# A helical minibinder against a RelE/ParE family toxin

Target, a type II toxin-antitoxin system RelE/ParE family toxin from Gammaproteobacteria: MGLKFAFVNDAAEREYKKLPEDIQDEFGKDLRKLQFGQTPTSPIQYLDSVGAGVVELKINGSPAYRCVYVTKYLDTVVVLHSFVKTTNGT

Starting design, a 70-residue minibinder: MSKLFRVLLMILETLANAVRNHPKKRRRVRRGVREYRELIRRGASEKEILNLFAETFAKGLKADNEIQDQ

Predicted complex (target, then binder):
Amino acid sequence: MGLKFAFVNDAAEREYKKLPEDIQDEFGKDLRKLQFGQTPTSPIQYLDSVGAGVVELKINGSPAYRCVYVTKYLDTVVVLHSFVKTTNGT
Amino acid sequence: MSKLFRVLLMILETLANAVRNHPKKRRRVRRGVREYRELIRRGASEKEILNLFAETFAKGLKADNEIQDQ
């Protein structure tokens, strides 16, 4: 009874696969939790200003990592974009 | 039009509204929305439609980690 999983396109998958392997594993656990209606362990940010149901998984640190997905209205958890985040730190 | 394509269009339209006060992003995202609708209207492939979405979305979202971002 879980949701399906997909990357929105090949480029989104390539972005994700370029992340360090431990980061892929951490996001993967949370994406799997989302497939079964469970709350992610990682911090999340609702990006309502970007779109209803668009959510960002966060792994904080130097560098930080982000994984943006949508699942609202769908039977699938769809990863839209993943990236390394560099911030000023404050 | 598939349910996925409708959801992705709604996301792009919301993004366009959210960045209306950011001229560079606004221009990129509005162009992307127009092209997305046109691809669907013309019966373009799923691959083309999804590739356009992903490019438009990533550019509109702007990654804070890219110092050389245009």

The site on the target combines a largely hydrophobic strand surface (Val8 at its edge, with Val68, Val70, Leu80 and His81) and loops bearing Ser49, Val50, Tyr73 and Leu74. The binder meets it with helices 1 and 3. Structures and outcomes alike are computed rather than measured, so each change in binding is a model's prediction about the interface.

Each variant is compared with the parent sequence, the best design up to that point. Edited residues belong to the binder, and the residues they contact belong to the target.

## Phenylalanine 5 to leucine, threonine 14 to serine, lysine 59 to arginine

Thr14 in helix 1 rests against Val50 and Gly51, while Phe5 and Lys59 have no steady partners. The modelled interface improves, and all three edits enter the parent sequence. Ser14 keeps only the Val50 contact, and the other two positions still make none. The smaller hydroxyl side chain may suit the loop, but no edit can be credited separately.

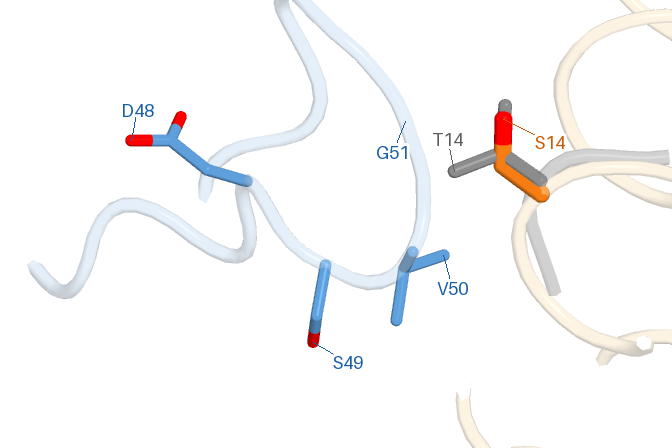
Threonine 14 to serine beside Ser49, Val50 and Gly51, with the old side chain gray, the new one orange and target residues blue. In every panel, a dashed line is a polar contact in that particular model; the text counts only contacts that most of the models share.

## Leucine 61 to methionine

Leu61 in helix 3 lightly brushes Leu47, Val50, Val68, His81 and Phe83. Predicted binding is essentially unchanged, and leucine stays. Methionine settles against Val50, plausibly because a flexible, nonpolar chain suits these surroundings about equally well.

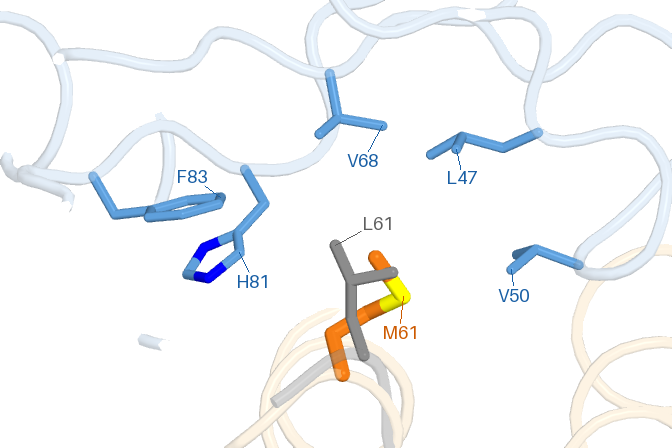
Leucine 61 to methionine among Leu47, Val50, Val68, His81 and Phe83.

## Leucine 4 to phenylalanine, leucine 61 to isoleucine, glutamate 66 to asparagine

Leu4 in helix 1 lies against Leu74, Leu61 has its several light contacts, and Glu66 has no steady partner. The predicted effect is strongly negative, and the edits are dropped. Phe4 reaches Val78 as well as Leu74, whereas Ile61 only grazes Val50 and Asn66 remains unengaged. Isoleucine's branching near the backbone may fit poorly, though the ring at position 4 could also be responsible.

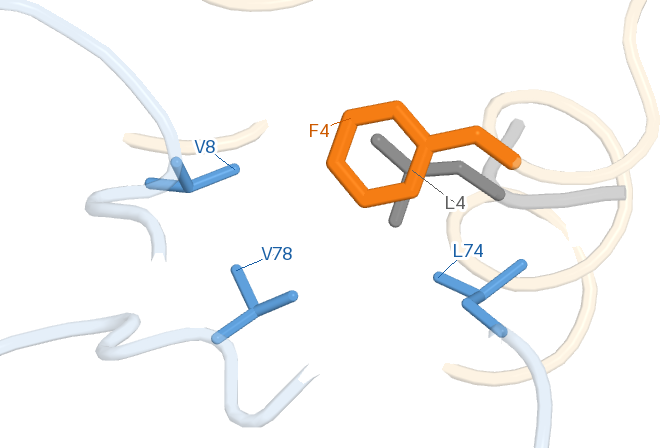
Leucine 4 to phenylalanine near Val8, Leu74 and Val78.

## Lysine 3 to valine

Lys3, near the start of helix 1, leans on Leu74. The edit is predicted to be harmless but offers no gain, so lysine remains. Valine only skims Tyr73 and Leu74, suggesting that close contact here matters little.

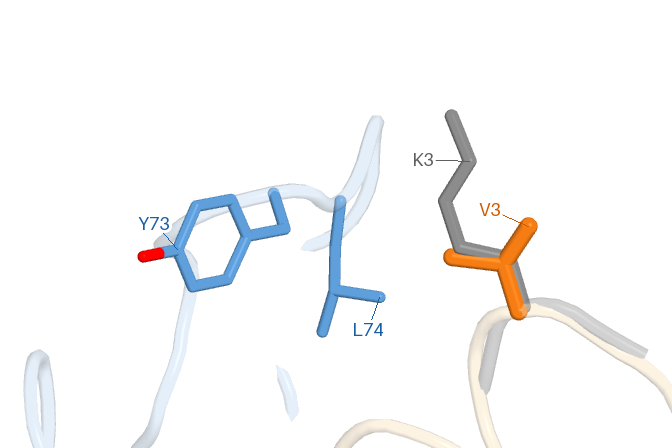
Lysine 3 to valine beside Tyr73 and Leu74.

## Phenylalanine 57 to valine

Phe57 in helix 3 nestles among Val50, Val68, Leu80 and His81. The edit is predicted to destabilize the complex severely and is rejected. The model no longer places the binder with confidence. Valine is hydrophobic too, but probably too short to span the surface that the ring covers.

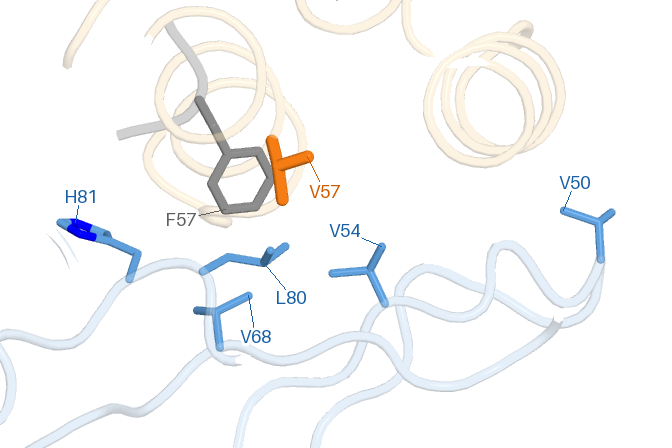
Phenylalanine 57 to valine among Val50, Val68, Leu80 and His81.

## Alanine 54 to leucine

Ala54 in helix 3 just reaches Val8 and Asn9. With leucine, the modelled interface deteriorates sharply, so alanine is kept. Leu54 presses against Ala11, Ala12 and His81, and the binder's Leu50 gains a backbone hydrogen bond to the target's Asn9. Despite these new contacts, the extra bulk probably disturbs the seating of the helix.

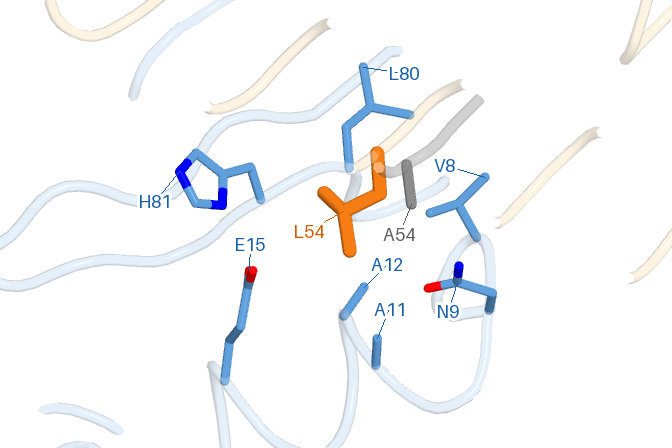
Alanine 54 to leucine near Val8, Asn9, Ala11, Ala12 and His81.

## Lysine 25 to tyrosine

Lys25 sits in helix 2, without steady contact with the target. Predicted binding is improved, and Tyr25 joins the parent sequence. Tyrosine makes no steady contact either, so the interface contacts do not explain the gain.

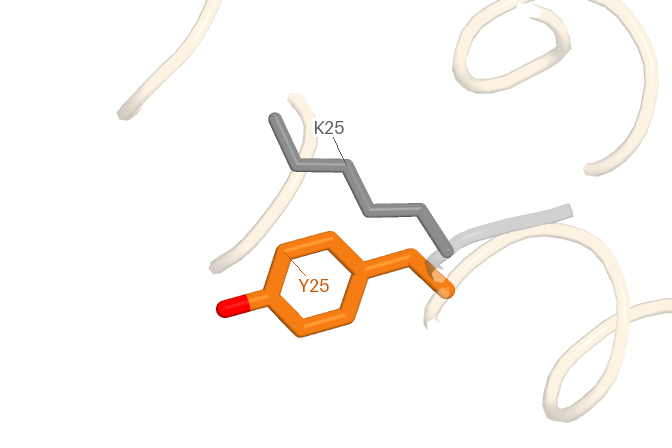
Lysine 25 to tyrosine, with no target residue close enough to be drawn.

## Lysine 3 to threonine

In the current parent sequence, Lys3 rests on Tyr73 and forms a hydrogen bond to its backbone. The predicted effect is neutral, and lysine is retained. Like valine, threonine makes only glancing contact with Tyr73 and Leu74, so the hydrogen bond appears dispensable.

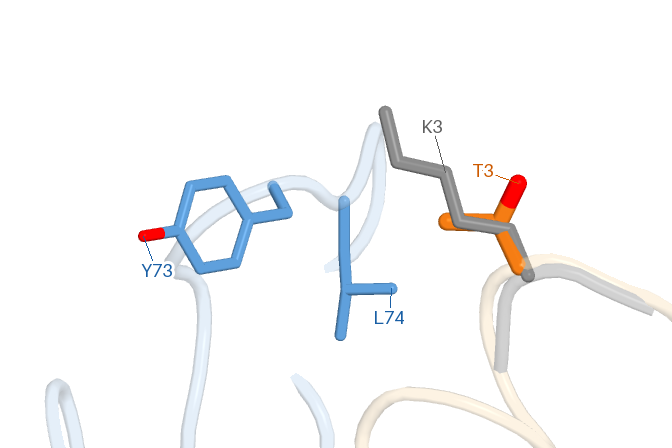
Lysine 3 to threonine beside Tyr73 and Leu74.

## Leucine 8 to valine, alanine 18 to asparagine, leucine 61 to phenylalanine

In helix 1, Leu8 grazes Val8 and Leu80, and Ala18 sits against Ser49. Leu61 borders the hydrophobic patch around Val50. Together the edits are predicted to be very harmful, and none is kept.

Phe61 lies against Leu47 and Val50, but position 8 loses its contacts and Asn18 hardly reaches Ser49. The unedited Lys3, Ser14 and Phe57 also lose their packing against the target's Tyr73, Val50 and Val68, respectively. A ring at 61 may crowd Phe57, although its effect is not isolated.

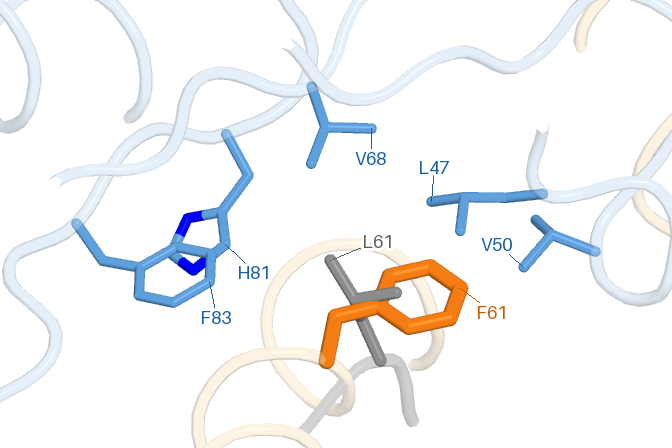
Leucine 61 to phenylalanine among Leu47, Val50, Val68, His81 and Phe83.

## Lysine 47 to tryptophan, asparagine 51 to glutamine, aspartate 64 to serine

Along helix 3, Lys47 brushes Asp10, Asn51 hydrogen bonds to Asn9, and Asp64 lightly touches Ser49 and Val50. Predicted binding is greatly reduced, and the variant is discarded. No reliable pose emerges. Tryptophan removes a positive charge near Asp10, and the longer glutamine may miss the hydrogen bond, but the cause cannot be assigned.

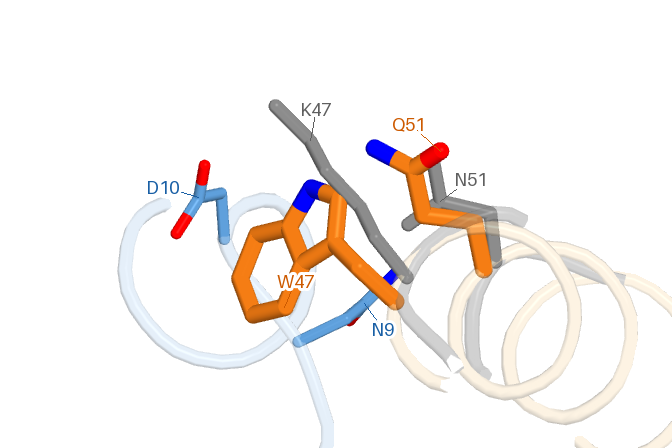
Lysine 47 to tryptophan and asparagine 51 to glutamine near Asn9 and Asp10, with the variant laid onto the parent's pose.

## Glutamine 68 to methionine

Gln68, near the end of helix 3, has a faint contact with Ser49. The modelled interface holds steady, and the edit is not adopted. Methionine has no lasting partner, consistent with a peripheral position.

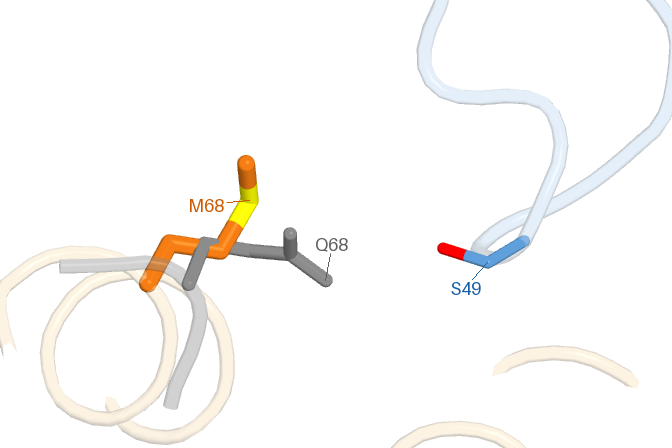
Glutamine 68 to methionine near Ser49.

## Valine 7 to methionine, lysine 47 to alanine, asparagine 65 to aspartate

Val7 in helix 1 fits against Tyr73 and Leu74. Lys47 grazes Asp10, and Asn65 grazes Glu56 and Phe83. The combination is predicted to destabilize the complex and is set aside.

Met7 retains only Leu74, Ala47 loses its contact, and Asp65 skims Phe83 and Lys85. The binder's Ile11 also comes away from the target's Val70. Methionine may shift helix 1, though either charge change could contribute.

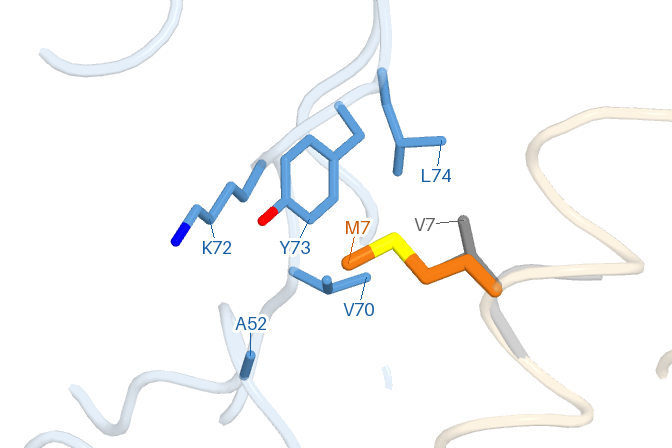
Valine 7 to methionine near Val70, Tyr73 and Leu74.

## Leucine 15 to asparagine

Leu15 in helix 1 lies against Val50. The edit is predicted to be very harmful, so leucine stays. Asn15 hydrogen bonds to the Val50 backbone through both its own backbone and its side chain. Elsewhere, the binder's Asp64 gains a hydrogen bond to Ser49, while its Ser14 loses packing against Val50. The added bonds apparently cannot replace hydrophobic cover, perhaps because polar groups must shed water to form them.

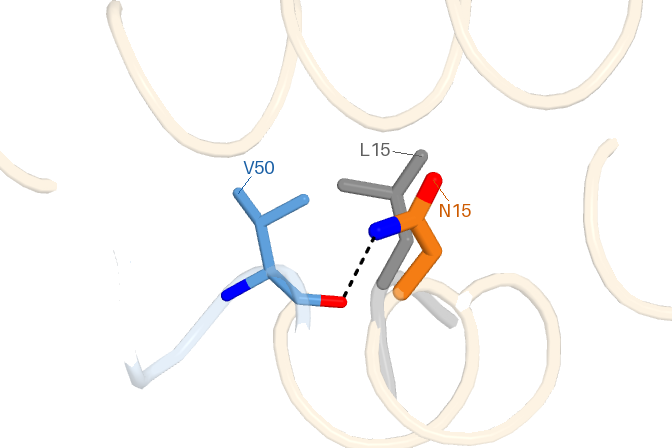
Leucine 15 to asparagine beside Val50.

## Leucine 61 to glutamate

Leu61 still makes light contact with Leu47, Val50, Val68, His81 and Phe83. The modelled interface deteriorates drastically, and glutamate is rejected. The binder's placement becomes uncertain. Since methionine is tolerated, the likely problem is burying a charge among mostly nonpolar side chains.

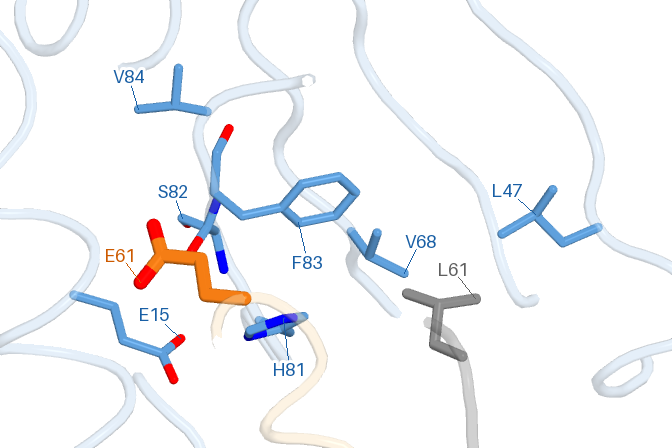
Leucine 61 to glutamate near Leu47, Val68, His81 and Phe83, with the variant laid onto the parent's pose.

## Alanine 58 to methionine

Ala58 in helix 3 sits against His81. Predicted binding is about the same, and alanine remains. Methionine preserves that contact, while the binder's Lys3 loses its packing against Tyr73. There seems to be room for a longer chain here, but no reward for it.

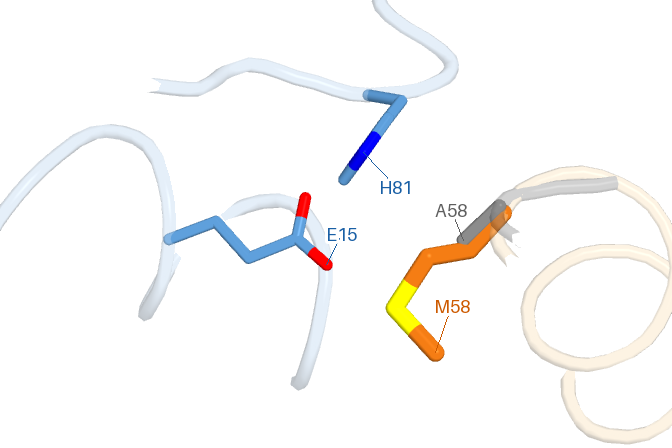
Alanine 58 to methionine near Glu15 and His81.

## Aspartate 64 to tyrosine

Asp64 in helix 3 makes only marginal contact with Ser49 and Val50. The edit is predicted to be helpful and is carried forward. Tyrosine rests against both residues. The binder's Ser14 exchanges its Val50 packing for hydrogen bonds to the backbones of Ser49 and Val50, and its Leu15 forms a backbone-to-backbone hydrogen bond with Val50. The ring probably covers the loop better than a carboxylate does and steadies it against helix 1.

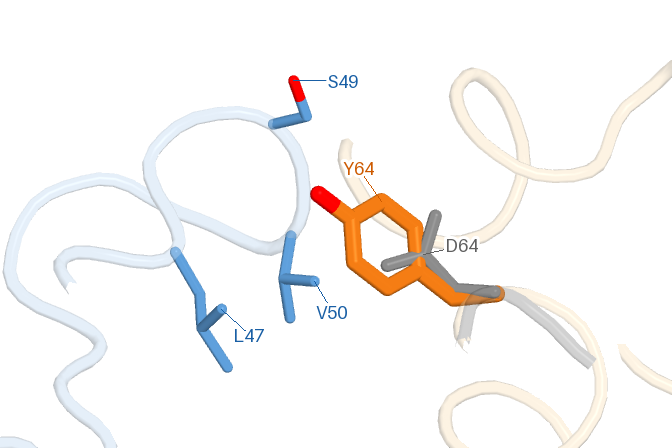
Aspartate 64 to tyrosine beside Leu47, Ser49 and Val50.

## The resulting design

The best design overall: MSKLLRVLLMILESLANAVRNHPKYRRRVRRGVREYRELIRRGASEKEILNLFAETFARGLKAYNEIQDQ

It carries phenylalanine 5 to leucine, threonine 14 to serine, lysine 25 to tyrosine, lysine 59 to arginine and aspartate 64 to tyrosine. Its predicted binding is greatly improved over the starting design, and its interface is modelled with confidence.

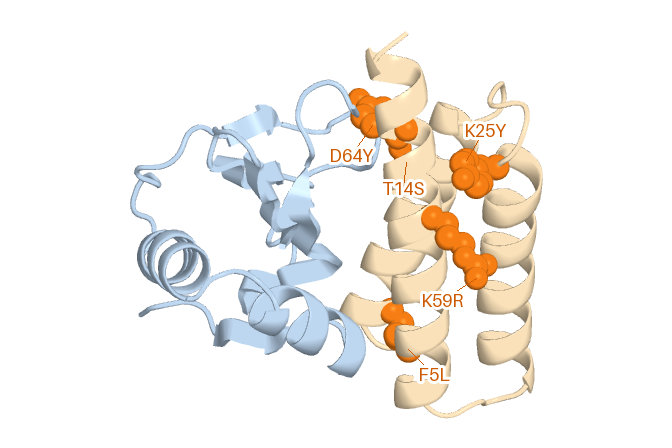
The final complex, with the target pale blue, the binder pale orange and side chains that differ from the start as orange spheres.

## What this target wants from a binder

The predictions favor hydrophobic cover around the target's Val50 and the neighboring strands. On the binder, this means a large ring at position 57, leucine at 15, leucine or methionine at 61, and tyrosine at 64. Hydrogen bonds to the target's loop backbone, such as those from Ser14, appear useful alongside that cover rather than in place of it.

The favored design also keeps Leu4 and Val7 against the target's Tyr73–Leu74 loop, Ile11 against Val54 and Val70, Phe53 against Val8 and Leu80, and Asn51 bonded to Asn9, although none of these is tested alone. Binder positions 3, 58 and 68 tolerate the substitutions tried.

The predictions argue against shrinking Phe57, enlarging Ala54 to leucine, making position 15 polar or putting a negative charge at 61. Additional contacts alone do not ensure a better modelled interface.